# Reading a minibinder interface on recombination endonuclease VII

The surface in question belongs to recombination endonuclease VII from Arthrobacter mobilis. An 89-residue helical minibinder covers loops near the target's N-terminus, a neighboring helical stretch, and a loop farther along the chain.

Target sequence: MVPLPEPWLKLNRAARDDKGNKQCTRCKRWLPESAFGSSKSAPDELKGHCRQCEADRLLLNKYGLTVEQYEALLAMQGGVCAICQKPPLEGVRLCVDHDHGCCDETYTCGQCVRGLLHADCNAALGYFNDSVDFLRAAIEYLTRGTIDLRDIDTQGEIA

Starting binder: SRRRFRLARAAFRTFMRIFDKVDDEYEPFTEKDLRRLKRALQRLAGYPELNEVRERIIAAAERFLASGDDEDFQEIRDLLEQLFVLARQ

Here is the predicted structure of the unmutated complex.
Amino acid sequence: MVPLPEPWLKLNRAARDDKGNKQCTRCKRWLPESAFGSSKSAPDELKGHCRQCEADRLLLNKYGLTVEQYEALLAMQGGVCAICQKPPLEGVRLCVDHDHGCCDETYTCGQCVRGLLHADCNAALGYFNDSVDFLRAAIEYLTRGTIDLRDIDTQGEIA
Amino acid sequence: SRRRFRLARAAFRTFMRIFDKVDDEYEPFTEKDLRRLKRALQRLAGYPELNEVRERIIAAAERFLASGDDEDFQEIRDLLEQLFVLARQ
């Protein structure tokens, strides 16, 4: 006699294939258990989505972009960060940068995206308050060169 | 419109919280969750271009409450993503 299933618990997370792979509830791929994050509440202590699907959901949740929109924007940039011109780190998406004067929340309206940047390049803009004037000042500072400490007198002044 | 987008985003966030508990933490989808989702979607009633998707989301969520079927749950998610994309245009 098969017991009646509970209606709200019909998510099949217990299944494993003959290699021990778990099926992702989103993409339906059979993946090793290492592809899933931890969940203390789950019977198998693993999340239902694989890490890739979680990353795709976060892209939409954090930035309002689908994977297709992200890939199109990356292709428009030639597959590289818009500042340093280097590709994304393996397994890590570039950050979505947008005009905070247009959208002051983490989600964008989709009409104020400036481009895709490495996390460090994006953070660097933030440290300069997204200011062209500050960035120009930083360029001028770096081009001045170095100070030879032997040229500093006993009062610490530069002549 | 920015108001349309903000309301669609609020509905999407409501489902994302439900999604995390149901799919990742193995907690039940409840009538309370359905009411929260319905309230968020009702605030979009003034935008008729969203009516079809909004009504489909509600219908899928009601089916999921009764069935517990993964396909109904995935349909809710797919429709909310569609709603969010439409509201941004």

All the structures and binding effects described here are computed, and none is measured. Each mutant is built on the incumbent, the leading design at that moment, and compared with it. Replaced residues always belong to the binder, and the partners they touch belong to the target.

## 1. Mutant F5M+R77Y

Problem: Phe5, in helix 1, lies against Thr108 and Cys109. Arg77, in helix 4, presses on Arg26, another positive charge. What does F5M+R77Y do?

Solution: Predicted affinity is much higher, and this mutant becomes the incumbent. Met5 meets Tyr107, while Tyr77 rests against Arg26, His49 and Arg57. Trading charge repulsion for an aromatic ring, a good partner for arginine, probably helps, though the two replacements cannot be credited separately.

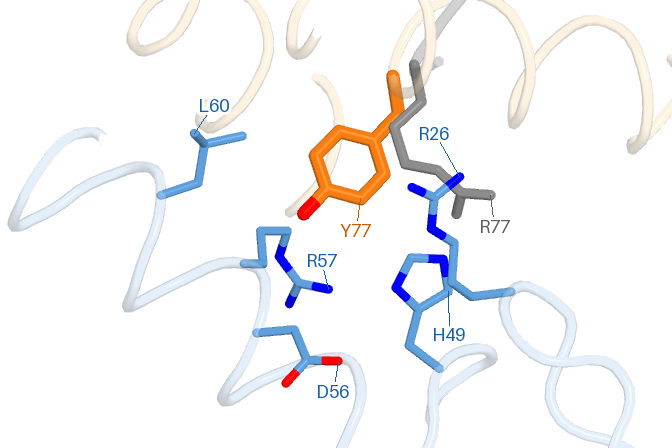
R77Y near Arg26, His49 and Arg57, with the old side chain gray, the new one orange and target residues blue. These views use one predicted model apiece and draw its polar contacts as dashes; the text counts only contacts that most of the models share.

## 2. Mutant Q74L+R88K

Problem: In helix 4, Gln74 touches Thr25 and hydrogen-bonds to His49, while Arg88 bonds to Gln69 and the Gly64 backbone. How does Q74L+R88K fare?

Solution: It is expected to be a far weaker binder, and it has no reliable modelled placement. Leucine's side chain cannot hydrogen-bond, and lysine keeps arginine's charge without its broad, forked tip. Either loss could matter.

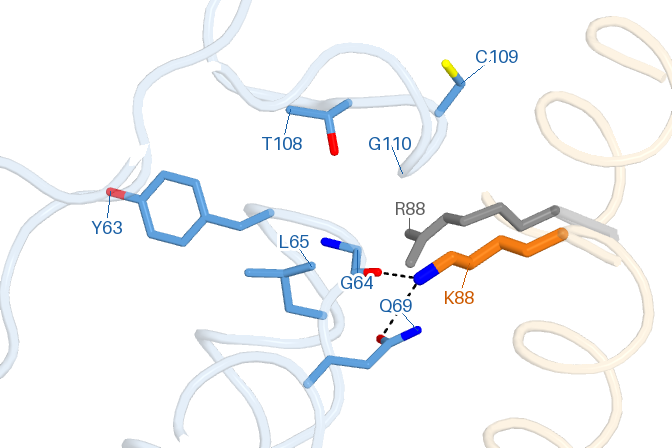
R88K near the target's Gly64, Gln69 and Cys109.

## 3. Mutant V22I+D23Q

Problem: Late in helix 1, Val22 touches Trp8. Asp23 hydrogen-bonds to the backbone of Gly48 and His49, and through its own backbone to Arg13. Where does V22I+D23Q lead?

Solution: Predicted affinity is lower. Ile22 still touches Trp8, but Gln23 keeps only the Arg13 bond. A short carboxylate may fit the target's loop backbone better than a longer, neutral amide.

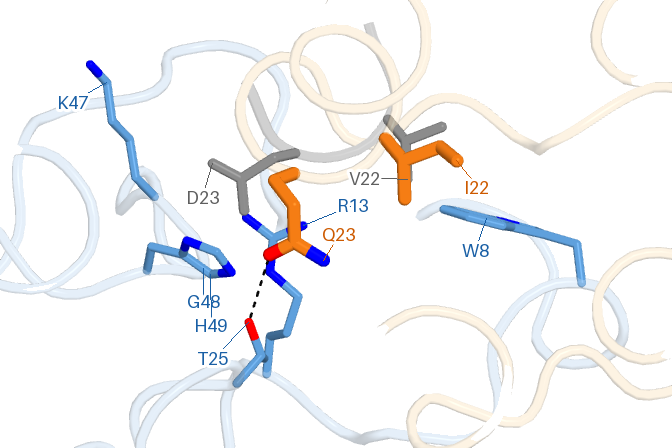
V22I+D23Q with the target's Trp8, Arg13, Gly48 and His49.

## 4. Mutant E81F+F84D

Problem: Glu81 forms a salt bridge with Arg26 and touches Leu60. One helical turn later, Phe84 covers Leu60 and Gly64. What follows from E81F+F84D?

Solution: Predicted affinity is far lower, and the binding arrangement becomes uncertain. Swapping the order of acid and ring plausibly deprives Arg26 of a partner while putting a charge on a nonpolar patch.

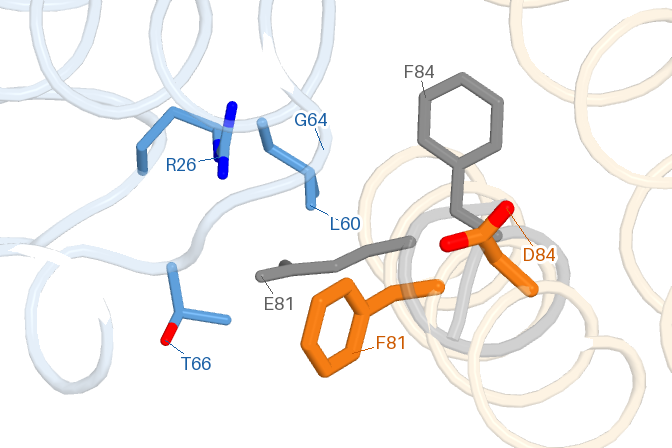
E81F+F84D beside the target's Arg26, Leu60 and Gly64.

## 5. Mutant M5Q+F12L

Problem: In helix 1, Met5 touches Tyr107, and Phe12 leans on Leu60 and Asn61. What is the effect of M5Q+F12L?

Solution: The mutant is expected to be a stronger binder and takes over as incumbent. Gln5 has no persistent partner, Leu12 keeps Leu60, and the binder's Asp20 regains a salt bridge with the target's Arg57, lost in the first mutant. The smaller leucine may let the helix settle more closely, but its share is not isolated.

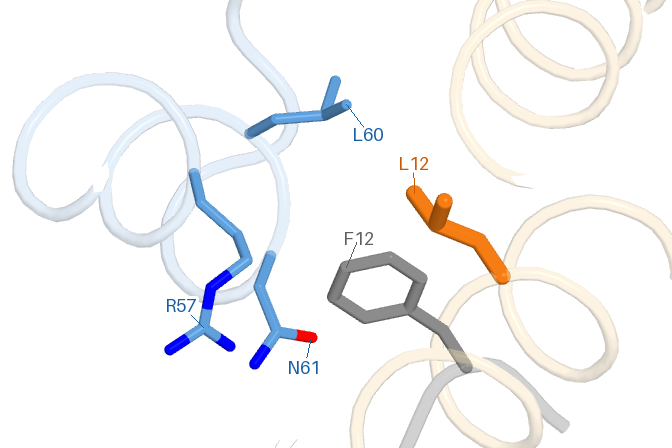
F12L with the target's Arg57, Leu60 and Asn61.

## 6. Mutant L12E+F84L

Problem: Leu12 and Phe84 approach Leu60 from different helices, and Phe84 also covers Gly64. What happens with L12E+F84L?

Solution: The result is a much lower predicted affinity. The binder shifts: Glu12 engages Arg57 and Asn61, Leu84 touches Leu60 and Asn61, and the binder's Asp20 loses Arg57. The new polar contacts apparently cannot repay the thinner nonpolar cover over Leu60.

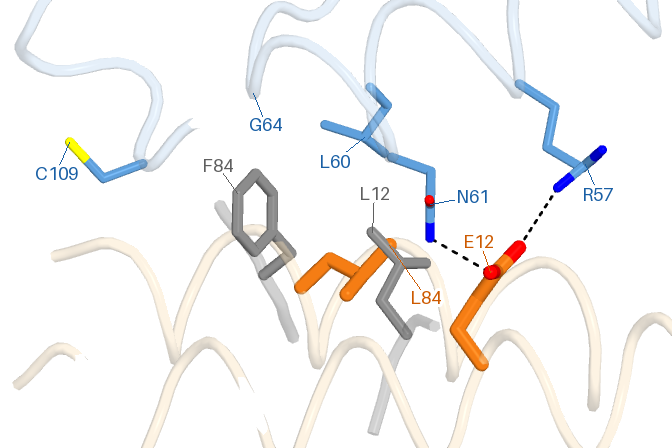
L12E+F84L around the target's Arg57, Leu60 and Asn61.

## 7. Mutant S67Y+E71L

Problem: Ser67, in helix 3, only grazes Lys10. Glu71, in helix 4, makes a salt bridge with Lys28. How does S67Y+E71L compare?

Solution: Predicted affinity is essentially unchanged, so the incumbent stays. Tyr67 and Leu71 merely brush those same lysines. The lost salt bridge seems dispensable, as exposed ones often are.

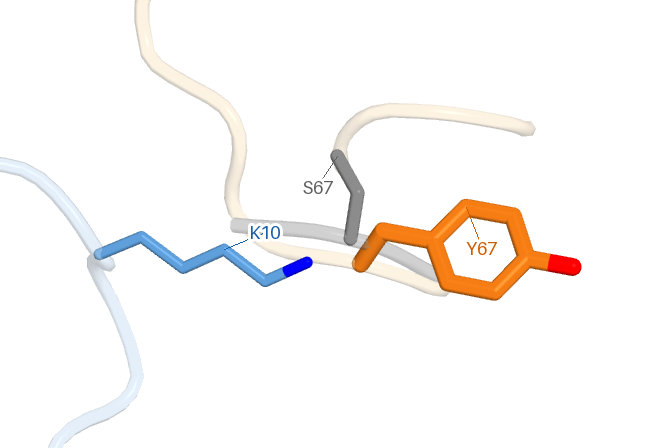
S67Y beside the target's Lys10.

## 8. Mutant D20K+F64R

Problem: Asp20, in helix 1, pairs with Arg57, and Phe64, in helix 3, rests on Leu9. What comes of D20K+F64R?

Solution: A far weaker binder is expected, and the model cannot place it dependably. Lys20 would face a like charge, and Arg64 would bring a charge to a nonpolar contact. Both are plausible causes.

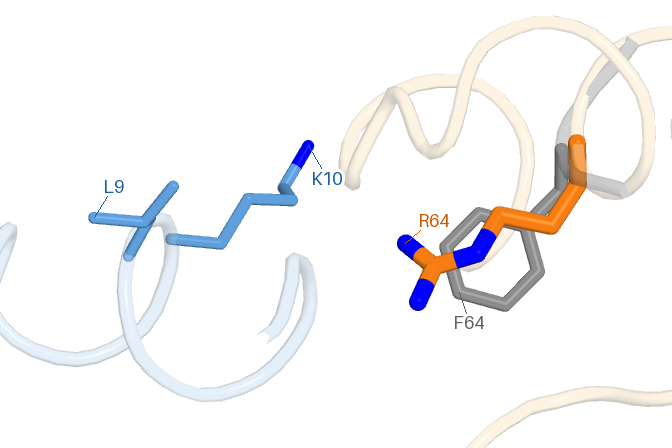
F64R near the target's Leu9 and Lys10.

## 9. Mutant Y26M+P28H

Problem: In the loop after helix 1, Tyr26 nestles among Trp8, Arg13, Ser41, Ala42 and Pro43, while Pro28 touches Trp8. What does Y26M+P28H do?

Solution: This pair gives a lower predicted affinity. Met26 retains only Arg13 and Ala42, while His28 touches Glu6 and Trp8. Methionine probably fills less of the niche than a broad ring, and removing proline may loosen the loop.

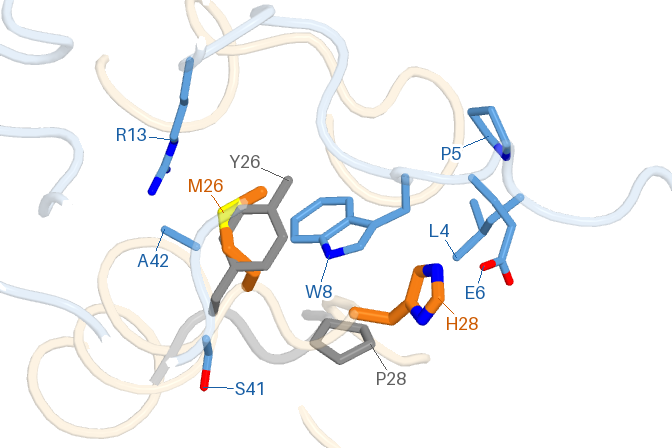
Y26M+P28H with the target's Glu6, Trp8, Arg13 and Ala42.

## 10. Mutant L12S+R88F

Problem: Leu12 sits against Leu60, and Arg88 hydrogen-bonds to Gln69 and the Gly64 backbone. How does L12S+R88F fare?

Solution: The mutant is expected to be a much weaker binder. Ser12 bonds to Asn61 but leaves Leu60, while Phe88 touches Cys109 and cannot supply arginine's hydrogen bonds. Each position seems to receive the opposite of the chemistry its partners favor.

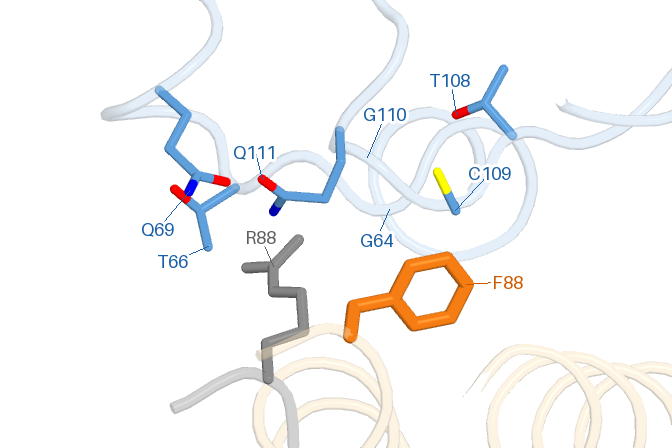
R88F near the target's Gly64, Gln69 and Cys109.

## 11. Mutant R9M+L12I

Problem: Arg9, in helix 1, bonds to the Asn61 backbone and lies along Tyr107. Leu12 touches Leu60. What follows from R9M+L12I?

Solution: Predicted affinity holds about level, and the incumbent remains. Ile12 preserves the Leu60 contact, and Met9 touches Gly64. The binder's Arg13 picks up hydrogen bonds to the target's backbone at Asn61, Lys62 and Thr108, perhaps standing in for Arg9.

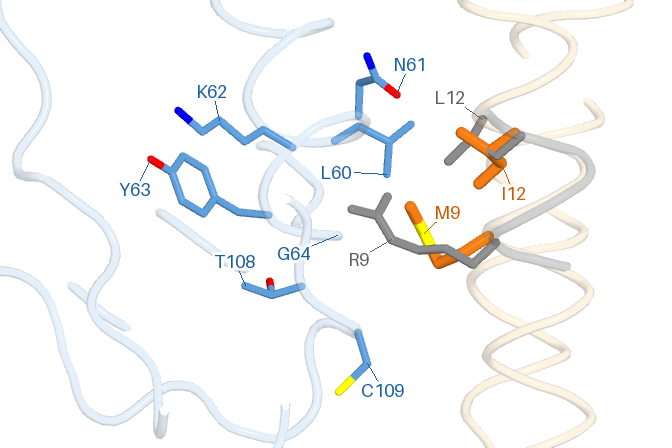
R9M+L12I with the target's Leu60, Asn61 and Gly64.

## 12. Mutant R9W+P28V

Problem: Arg9 engages Asn61 and Tyr107, and the loop residue Pro28 meets Trp8. Where does R9W+P28V lead?

Solution: Expect a weaker binder. Trp9 touches Asn61 and Tyr107 without the hydrogen bond, and Val28 still meets Trp8. Elsewhere, the binder's Phe64 and Phe84 lose the target's Leu9 and Leu60, respectively. Tryptophan's bulk or a more flexible loop may disturb the fit.

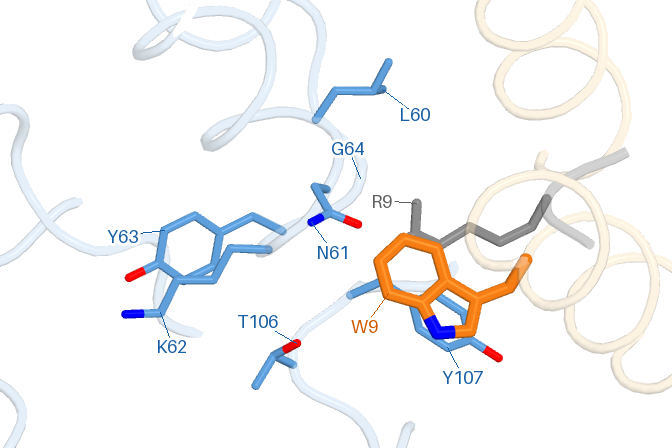
R9W near the target's Asn61 and Tyr107.

## 13. Mutant D20E+E81D

Problem: Asp20 pairs with Arg57. Glu81 pairs with Arg26, touches Leu60 and Thr66, and sits near the like-charged Glu68. What is the effect of D20E+E81D?

Solution: Predicted affinity is far lower, although both charges are preserved. Glu20 scarcely reaches a contact with Arg57, and Asp81 keeps its salt bridge but loses Leu60 and Thr66. Side-chain length appears to matter along with charge.

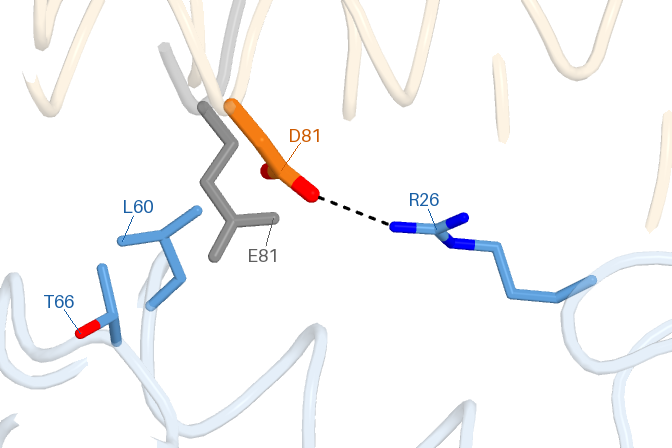
E81D with the target's Arg26, Leu60 and Thr66.

## 14. Mutant D20Y+E71Y

Problem: Asp20 and Glu71 form salt bridges with Arg57 and Lys28, respectively. What happens with D20Y+E71Y?

Solution: The mutant is expected to be a weaker binder. Tyr71 leans on Lys28, but Tyr20 finds no lasting partner. Since mutant 7 tolerates losing Glu71, position 20 is the likelier cause.

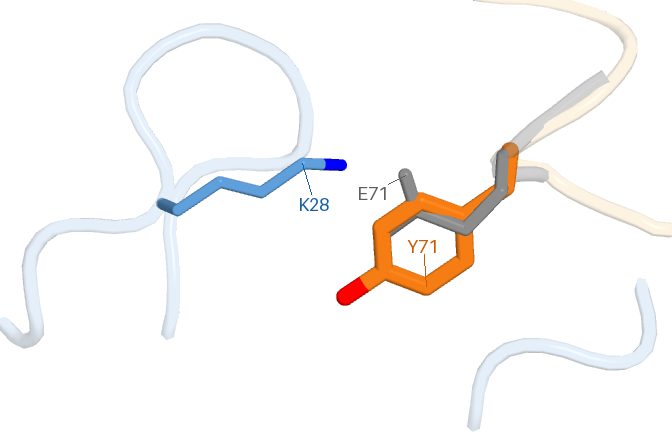
E71Y beside the target's Lys28.

## 15. Mutant D20P+E81A

Problem: Asp20 engages Arg57, while Glu81 spans Arg26, Leu60 and Thr66. How does D20P+E81A compare?

Solution: Predicted affinity is much lower, with no trustworthy bound arrangement. Neither new residue can form a salt bridge, and proline may also distort helix 1.

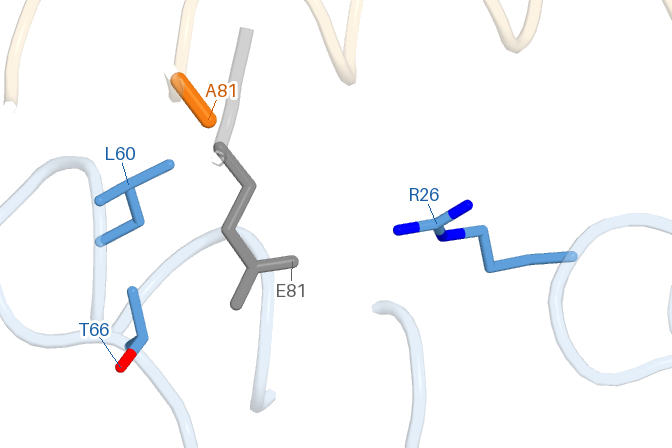
E81A near the target's Arg26, Leu60 and Thr66.

## 16. Mutant E25R+F29M

Problem: Glu25, at the end of helix 1, skims Ser39 and Ser41. Phe29, in the following loop, just brushes Trp8. What comes of E25R+F29M?

Solution: Predicted affinity is higher, making this the new incumbent. Arg25 bonds to Ser41 through its own backbone, and Met29 has no consistent partner. The binder's Asp23 gains a hydrogen bond to the target's His49 but loses a salt bridge with the target's Arg13. These contacts do not clearly explain the gain.

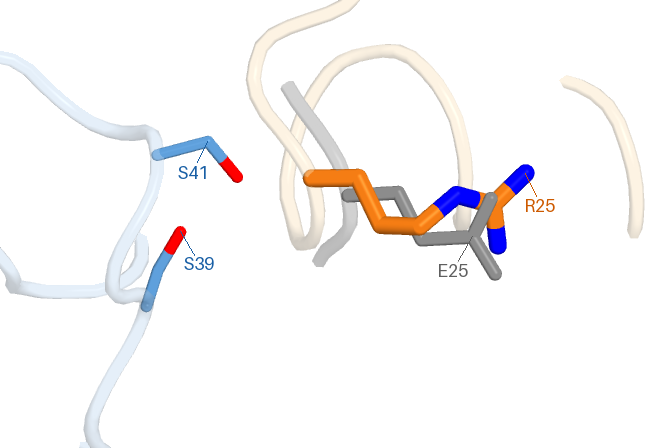
E25R with the target's Ser39 and Ser41.

## 17. Mutant Y26E+P28R

Problem: Tyr26 now contacts Trp8, Leu9, Arg13, Ala42 and Pro43, and Pro28 still touches Trp8. What does Y26E+P28R do?

Solution: It is expected to be a far weaker binder. Glu26 forms a salt bridge with Arg13 but gives up Trp8 and Ala42, while Arg28 stays against Trp8. The binder's Val22 also loses the target's Trp8 and Arg13. As in mutant 9, the ring and the proline together seem hard to replace.

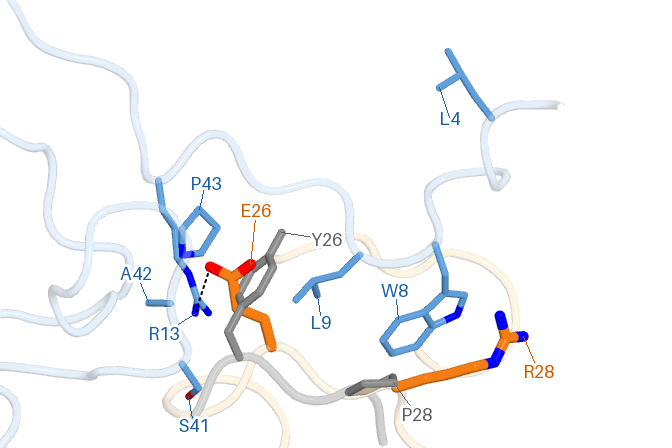
Y26E+P28R with the target's Trp8, Arg13, Ala42 and Pro43.

## What this target wants

The best design overall is mutant 16, which carries F5Q+F12L+E25R+F29M+R77Y relative to the start. Its predicted affinity is much higher than the starting binder's, and its interface is modelled with confidence.

Final binder: SRRRQRLARAALRTFMRIFDKVDDRYEPMTEKDLRRLKRALQRLAGYPELNEVRERIIAAAERFLASGDDEDFQEIYDLLEQLFVLARQ

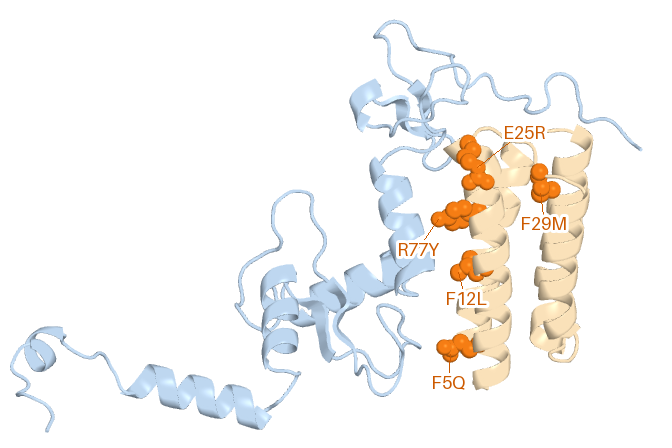
The final complex, with the target pale blue, the binder pale orange and side chains that differ from the start as orange spheres.

Because replacements come in pairs, preferences at single positions remain inferences. The predictions favor nonpolar cover for the target's Leu60: leucine or isoleucine at binder position 12 and phenylalanine at 84. Around the target's Trp8 and Leu9, they favor the binder's Tyr26, Pro28 and Phe64.

For the target's Arg26 and Arg57, they favor the binder's Tyr77 and acids of particular lengths, aspartate at 20 and glutamate at 81. They also favor side chains that bond to the target's backbone, namely the binder's Asp23 near Gly48 and His49 and its Arg88 near Gly64. Binder positions 5, 67 and 71 appear more permissive.

The predictions argue against placing positive charge beside the target's Arg26 or Arg57, trading nonpolar contacts for new salt bridges, and assuming that side chains of the same charge are interchangeable.